User: The site on ribonuclease VapC is mostly helical, with hydrophobic side chains lying among acidic ones. How does a nanobody cover such a surface when burying a charge without a partner is costly?

Target: MPADIAFDSNMVLYLLSTEEAKAETAARLLSQKGVVSVQVLNEVSNVMRRKWQMDWEEIDDFLQALMPVCIIRPLTLSVHRLGLDLARRHHFSIYDAMIVAAAIDSGCRVLYSEDMQHGFTVESLQIINPFHA

Starting nanobody, numbered sequentially along the chain: QLQLVESGGGLVQAGGSLRLSCTASGSPNIMGWFRQGPGKEREFVAVIIVIGNEAYYVDSVKGRFTISRDNAKNTLYLQMNSLKSEDTAVYYCAAIRVPEKPKFYWGKGTRVTVSS

A model of the two together, with the target as the first chain:
Amino acid sequence: MPADIAFDSNMVLYLLSTEEAKAETAARLLSQKGVVSVQVLNEVSNVMRRKWQMDWEEIDDFLQALMPVCIIRPLTLSVHRLGLDLARRHHFSIYDAMIVAAAIDSGCRVLYSEDMQHGFTVESLQIINPFHA
Amino acid sequence: QLQLVESGGGLVQAGGSLRLSCTASGSPNIMGWFRQGPGKEREFVAVIIVIGNEAYYVDSVKGRFTISRDNAKNTLYLQMNSLKSEDTAVYYCAAIRVPEKPKFYWGKGTRVTVSS
């Protein structure tokens, strides 16, 4: 079955947050086995390496544990082309556009993100901030 | 510093069961098990996200292994049933604790040998 939901990078990173309510929400949503694009893996790895000074073995260990939790989707050329079109039309950053494009390409109806505009709809995908009051 | 102490490894015949334990000296955010078989790289086995009590497994152990945690004792368990020879490995308890940034902690490992 195609996945219905996709996750932005901060949803994965909240698993490692001291903010318990957000960490619990992230854990519960991730348990529904949604889509995580390779762009999200890149951004998570970058935070782990640059912000948290994790060594490469630690990053690999975390990503190994994350992959069975999620449906991992590659960043193909067709996804990249869609992403550039979305960035132009909707003024997403390039990296956000790739995440949105991968979600659309995977047939998702929801993308969970704290940083993108809550309620924004692009094609058949709705962006939802699960922490929005 | 978080310390992790594993126990419960041993020799068991195929089809048998073992229960591994890992006692943590503190309260980590994420706990899990990795294993390293002879001549192989370390691989993920199971993880529990402590705050949500959510458990995840590598496909090869689903239905056979159960990860659980006793929060009062800061103890992580891995119940291993229907053991196969390919489960032979040193099993490592791992944890992530977030004081100001995430840090990984590893136990010294406990050896599991599954004989035919």

Advisor: Comparing each design with the baseline, the best so far, offers a way to find out. All structures and binding outcomes here are computed predictions, not measurements.

User: What happens with I51N and V98I together?

Advisor: The design is predicted to bind far worse. Binder I51 rests against target E20, A23 and E24, whereas N51 only hydrogen-bonds to E20. Binder I98 adds target S17 to valine's contacts with L16 and T18. The pose shifts, and binder R42 loses its salt bridges to target E57 and D61. Neither substitution can be blamed alone.

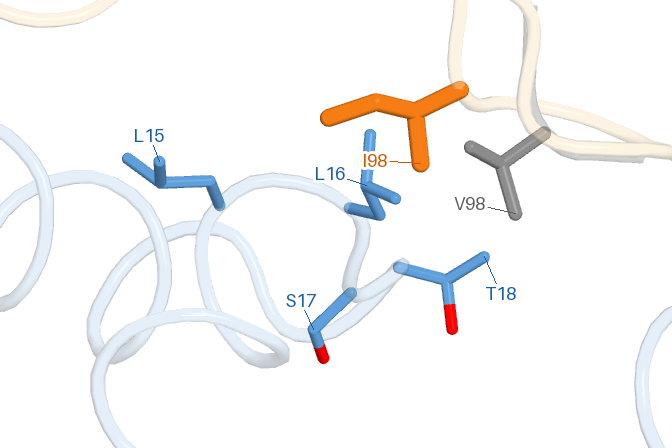
V98I beside target L16, S17 and T18, with the old side chain gray, the new one orange and target residues blue. These views use one predicted model apiece and draw its polar contacts as dashes; the text goes by what most predictions agree on, which may be fewer bonds.

User: And V47F with F104Y?

Advisor: The pair scores about level with the start, which remains the baseline. Binder F47 presses on target A65, which valine only grazes. Binder F104 lies against target M54, E58, D61 and F62; tyrosine keeps the first two contacts and hydrogen-bonds to the F62 backbone. The substitutions may be neutral or may cancel.

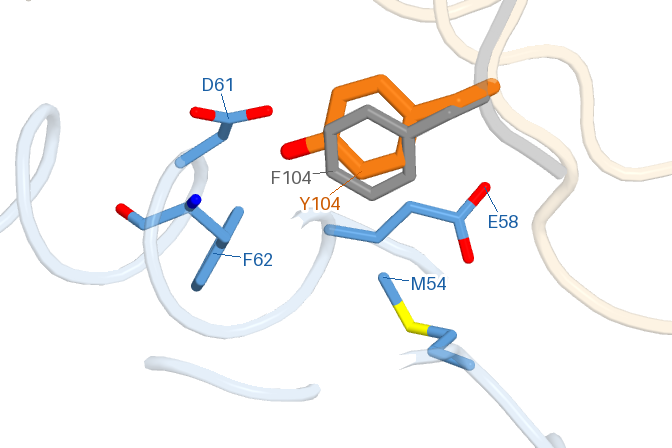
F104Y with target M54, E58, D61 and F62.

User: What does I51F do?

Advisor: Predicted affinity is essentially unchanged, so isoleucine stays. Both side chains meet target E20, A23 and E24, suggesting that this patch accepts a ring without rewarding it.

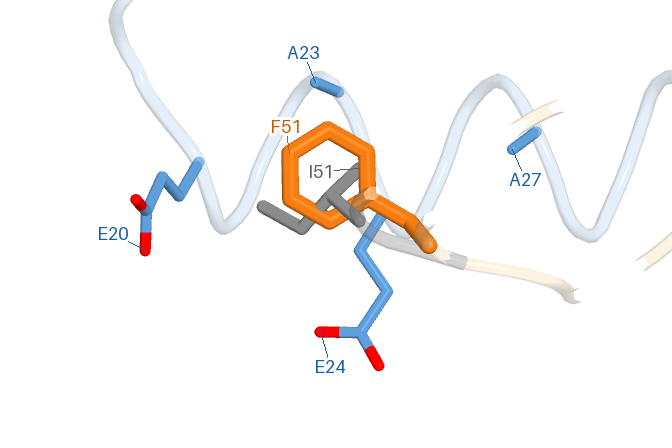
I51F near target E20, A23 and E24.

User: How about Y56V?

Advisor: It scores below the baseline. Valine still touches target V69, but binder V98 loses target L16, while new backbone hydrogen bonds form to target Q64 and E58. The smaller side chain may support the interface less well.

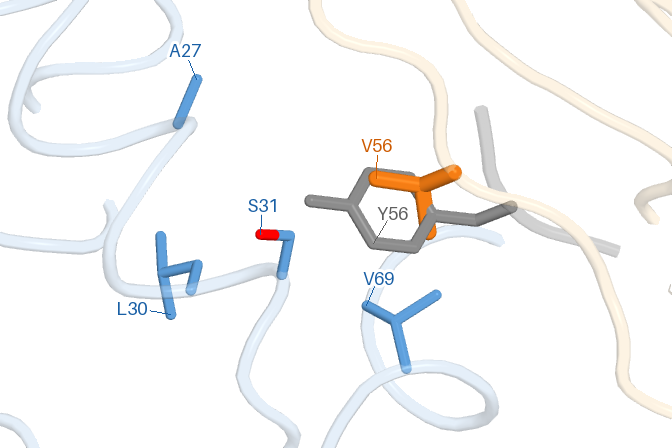
Y56V among target L30, S31 and V69.

User: What about P99I?

Advisor: It is predicted to improve binding and becomes the baseline. Either residue merely brushes target T18, so the contacts do not explain the gain. Replacing proline may relax the loop's backbone.

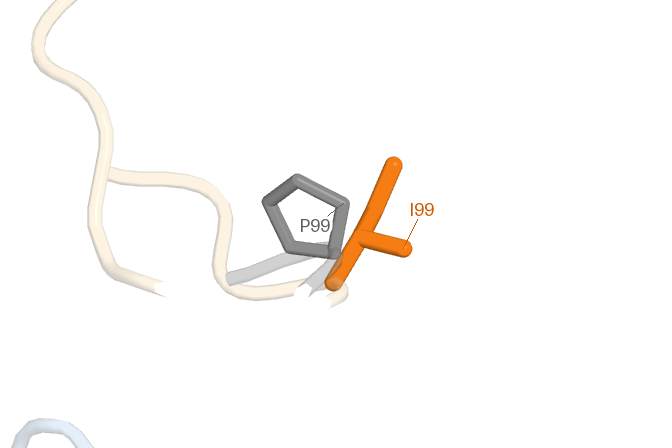
P99I, with no target residue close enough to draw.

User: How does P102L fare?

Advisor: Predicted affinity decreases sharply. Leucine keeps proline's contacts with target L16 and W52 and adds M54, but binder K101 loses its hydrogen bond to target Q53. This proline may hold the loop in a useful shape.

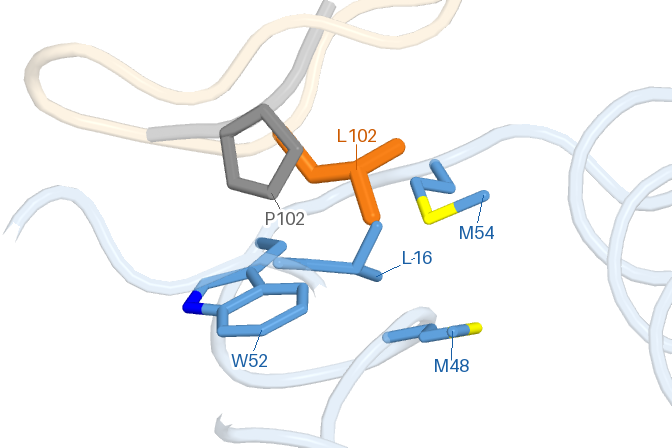
P102L beside target L16, W52 and M54.

User: And F104R?

Advisor: The design is far inferior by the score. Arginine forms salt bridges with target E57 and D61 but gives up the ring's contacts with M54 and F62. Charge pairing apparently cannot replace that hydrophobic packing.

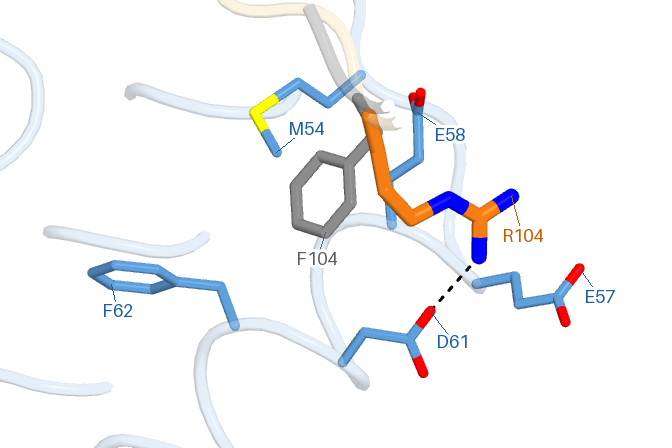
F104R with target M54, E57, D61 and F62.

User: What follows from I99E?

Advisor: Predicted binding hardly changes, and I99 stays. Glutamate, like isoleucine, only skims target T18. That such different residues perform alike suggests that the earlier gain comes from removing proline.

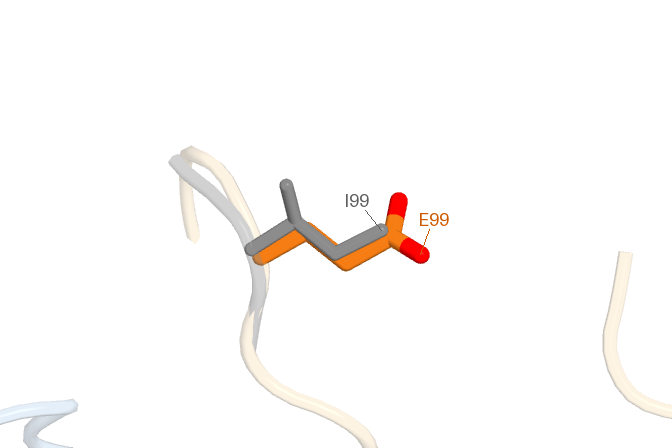
I99E, with no target residue within drawing range.

User: What does I49L do?

Advisor: It scores about the same and is not kept. Isoleucine sits against target L15, while leucine makes only glancing contact with L15 and A27. Other contacts come and go, so close packing here seems dispensable.

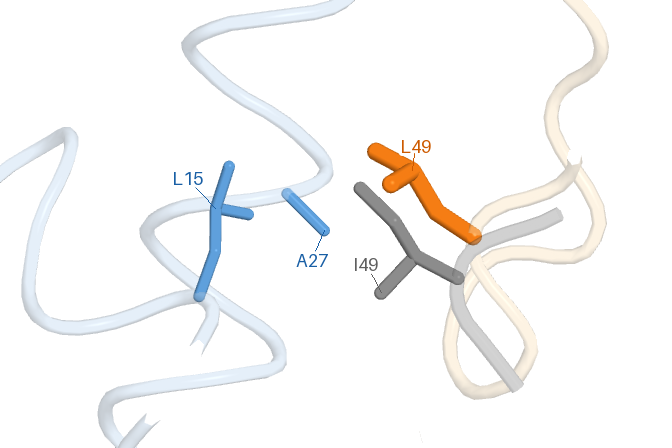
I49L near target L15 and A27.

User: How about I96F?

Advisor: It is predicted to impair binding severely. Phenylalanine retains target L16 and reaches M54, but the binder loses packing against target E20 and S31 and its hydrogen bond to Q53. The larger ring may push other parts of the interface out of place.

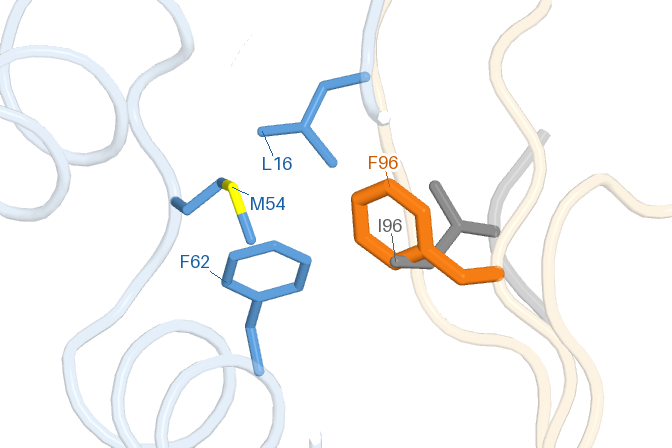
I96F with target L16, M54 and F62.

User: And F104K?

Advisor: The design scores far below the baseline. Its placement is too uncertain to read contacts from. Like arginine, lysine puts a flexible, charged chain where a ring meets target M54 and F62, which probably suits them poorly.

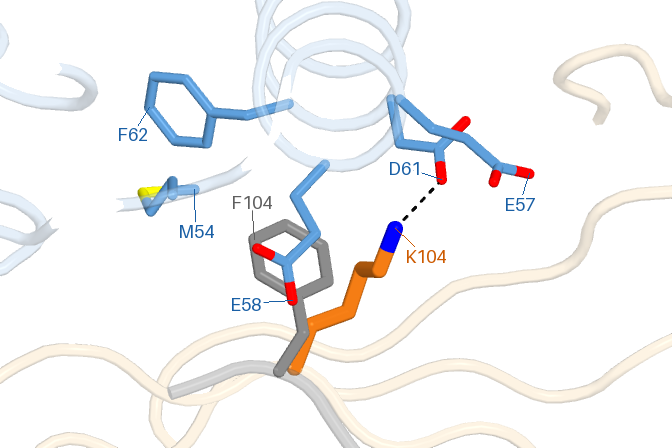
F104K with target M54, E58, D61 and F62.

User: What happens with G52H?

Advisor: Predicted affinity increases, and H52 joins I99 in the baseline. Glycine has no consistent partner, whereas histidine lies against target A27 and R28, plausibly extending the interface. Elsewhere, binder Y56 trades target S31 for P68, binder I96 gains target F62, and binder K62 is no longer near the like charge of target K33.

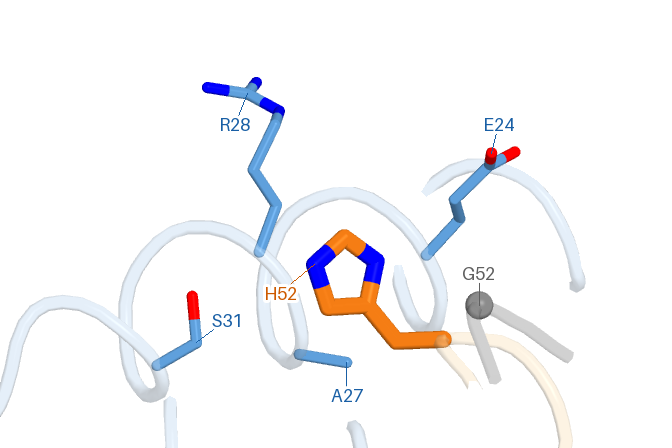
G52H beside target A27 and R28.

User: How does Y56L compare?

Advisor: It is predicted to bind much worse. Tyrosine spans target P68 and V69, but leucine reaches only V69. Binder I49 also loses target L15, and binder I96 loses target F62. As with valine, hydrophobicity alone seems insufficient without tyrosine's reach and shape.

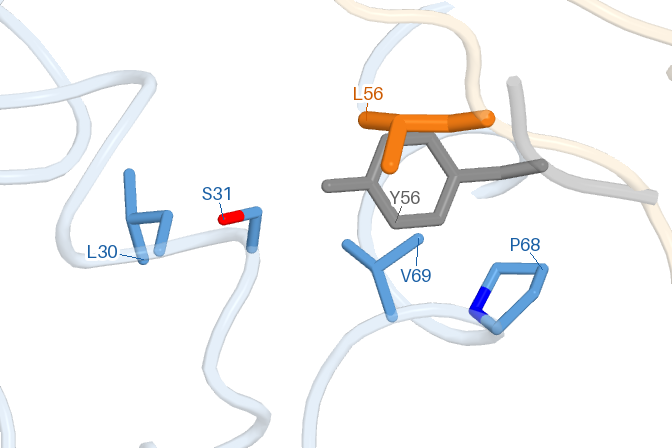
Y56L near target P68 and V69.

User: What about M31W with H52S?

Advisor: This design is superior by the score, and both substitutions carry forward. Binder S52 keeps target A27 but not R28, and binder V98 loses target T18. Neither methionine nor tryptophan at binder position 31 makes a lasting target contact. The contacts leave the gain unexplained, and neither substitution can take sole credit.

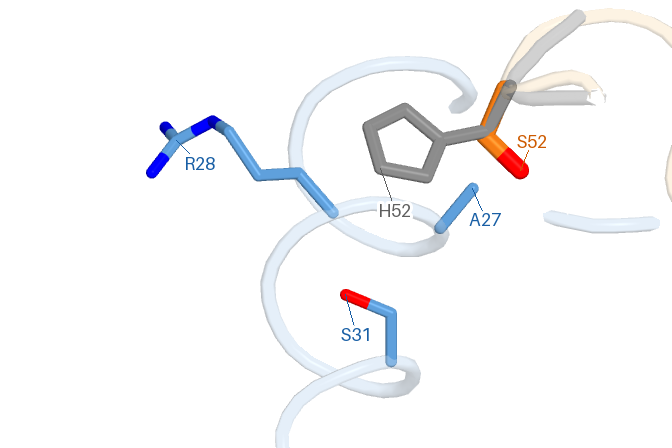
H52S beside target A27, R28 and S31.

User: And Y56E with I96W?

Advisor: Predicted affinity decreases greatly. Binder E56 keeps target V69 but loses P68. Binder W96 touches target L16 and F62 as isoleucine does, yet binder F104 parts from target M54 and F62. Crowding by tryptophan and loss of the tyrosine ring may both contribute.

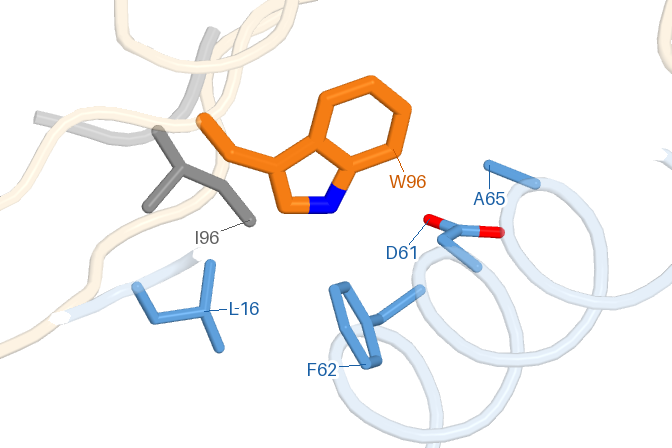
I96W with target L16, D61, F62 and A65.

User: Which design is best overall?

Advisor: The one carrying M31W, G52S and P99I, which is predicted to bind far better than the start and has a confidently modelled interface.

Its sequence: QLQLVESGGGLVQAGGSLRLSCTASGSPNIWGWFRQGPGKEREFVAVIIVISNEAYYVDSVKGRFTISRDNAKNTLYLQMNSLKSEDTAVYYCAAIRVIEKPKFYWGKGTRVTVSS

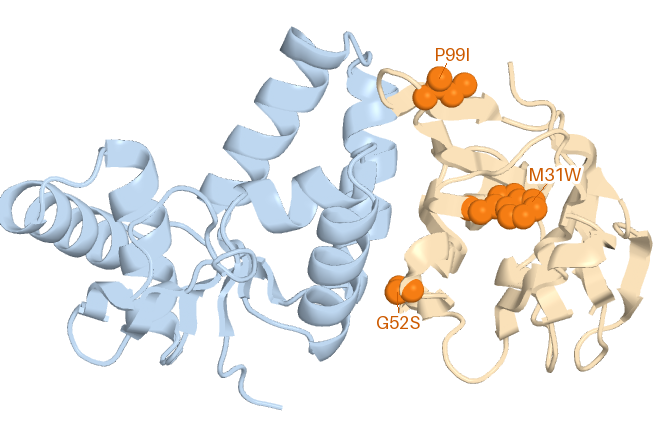
The whole complex, with the target pale blue, the binder pale orange and side chains that differ from the start as orange spheres.

User: What does this target want from a binder?

Advisor: The predictions favor well-fitted hydrophobic contacts: an aromatic ring at binder 104 against target M54 and F62, isoleucine at binder 96 against target L16 and F62, proline at binder 102 beside target W52, and tyrosine at binder 56 across target P68 and V69. Polar contacts accompany these, with binder R42 pairing with target D61 and binder K101 hydrogen-bonding to target Q53.

On the binder, position 51 accepts isoleucine or phenylalanine, 99 scores better without proline, and 52 appears to benefit from a side chain reaching target A27. The predictions disfavor a positive charge at 104, bulky rings at 96, leucine at 102 and smaller, nonaromatic residues at 56.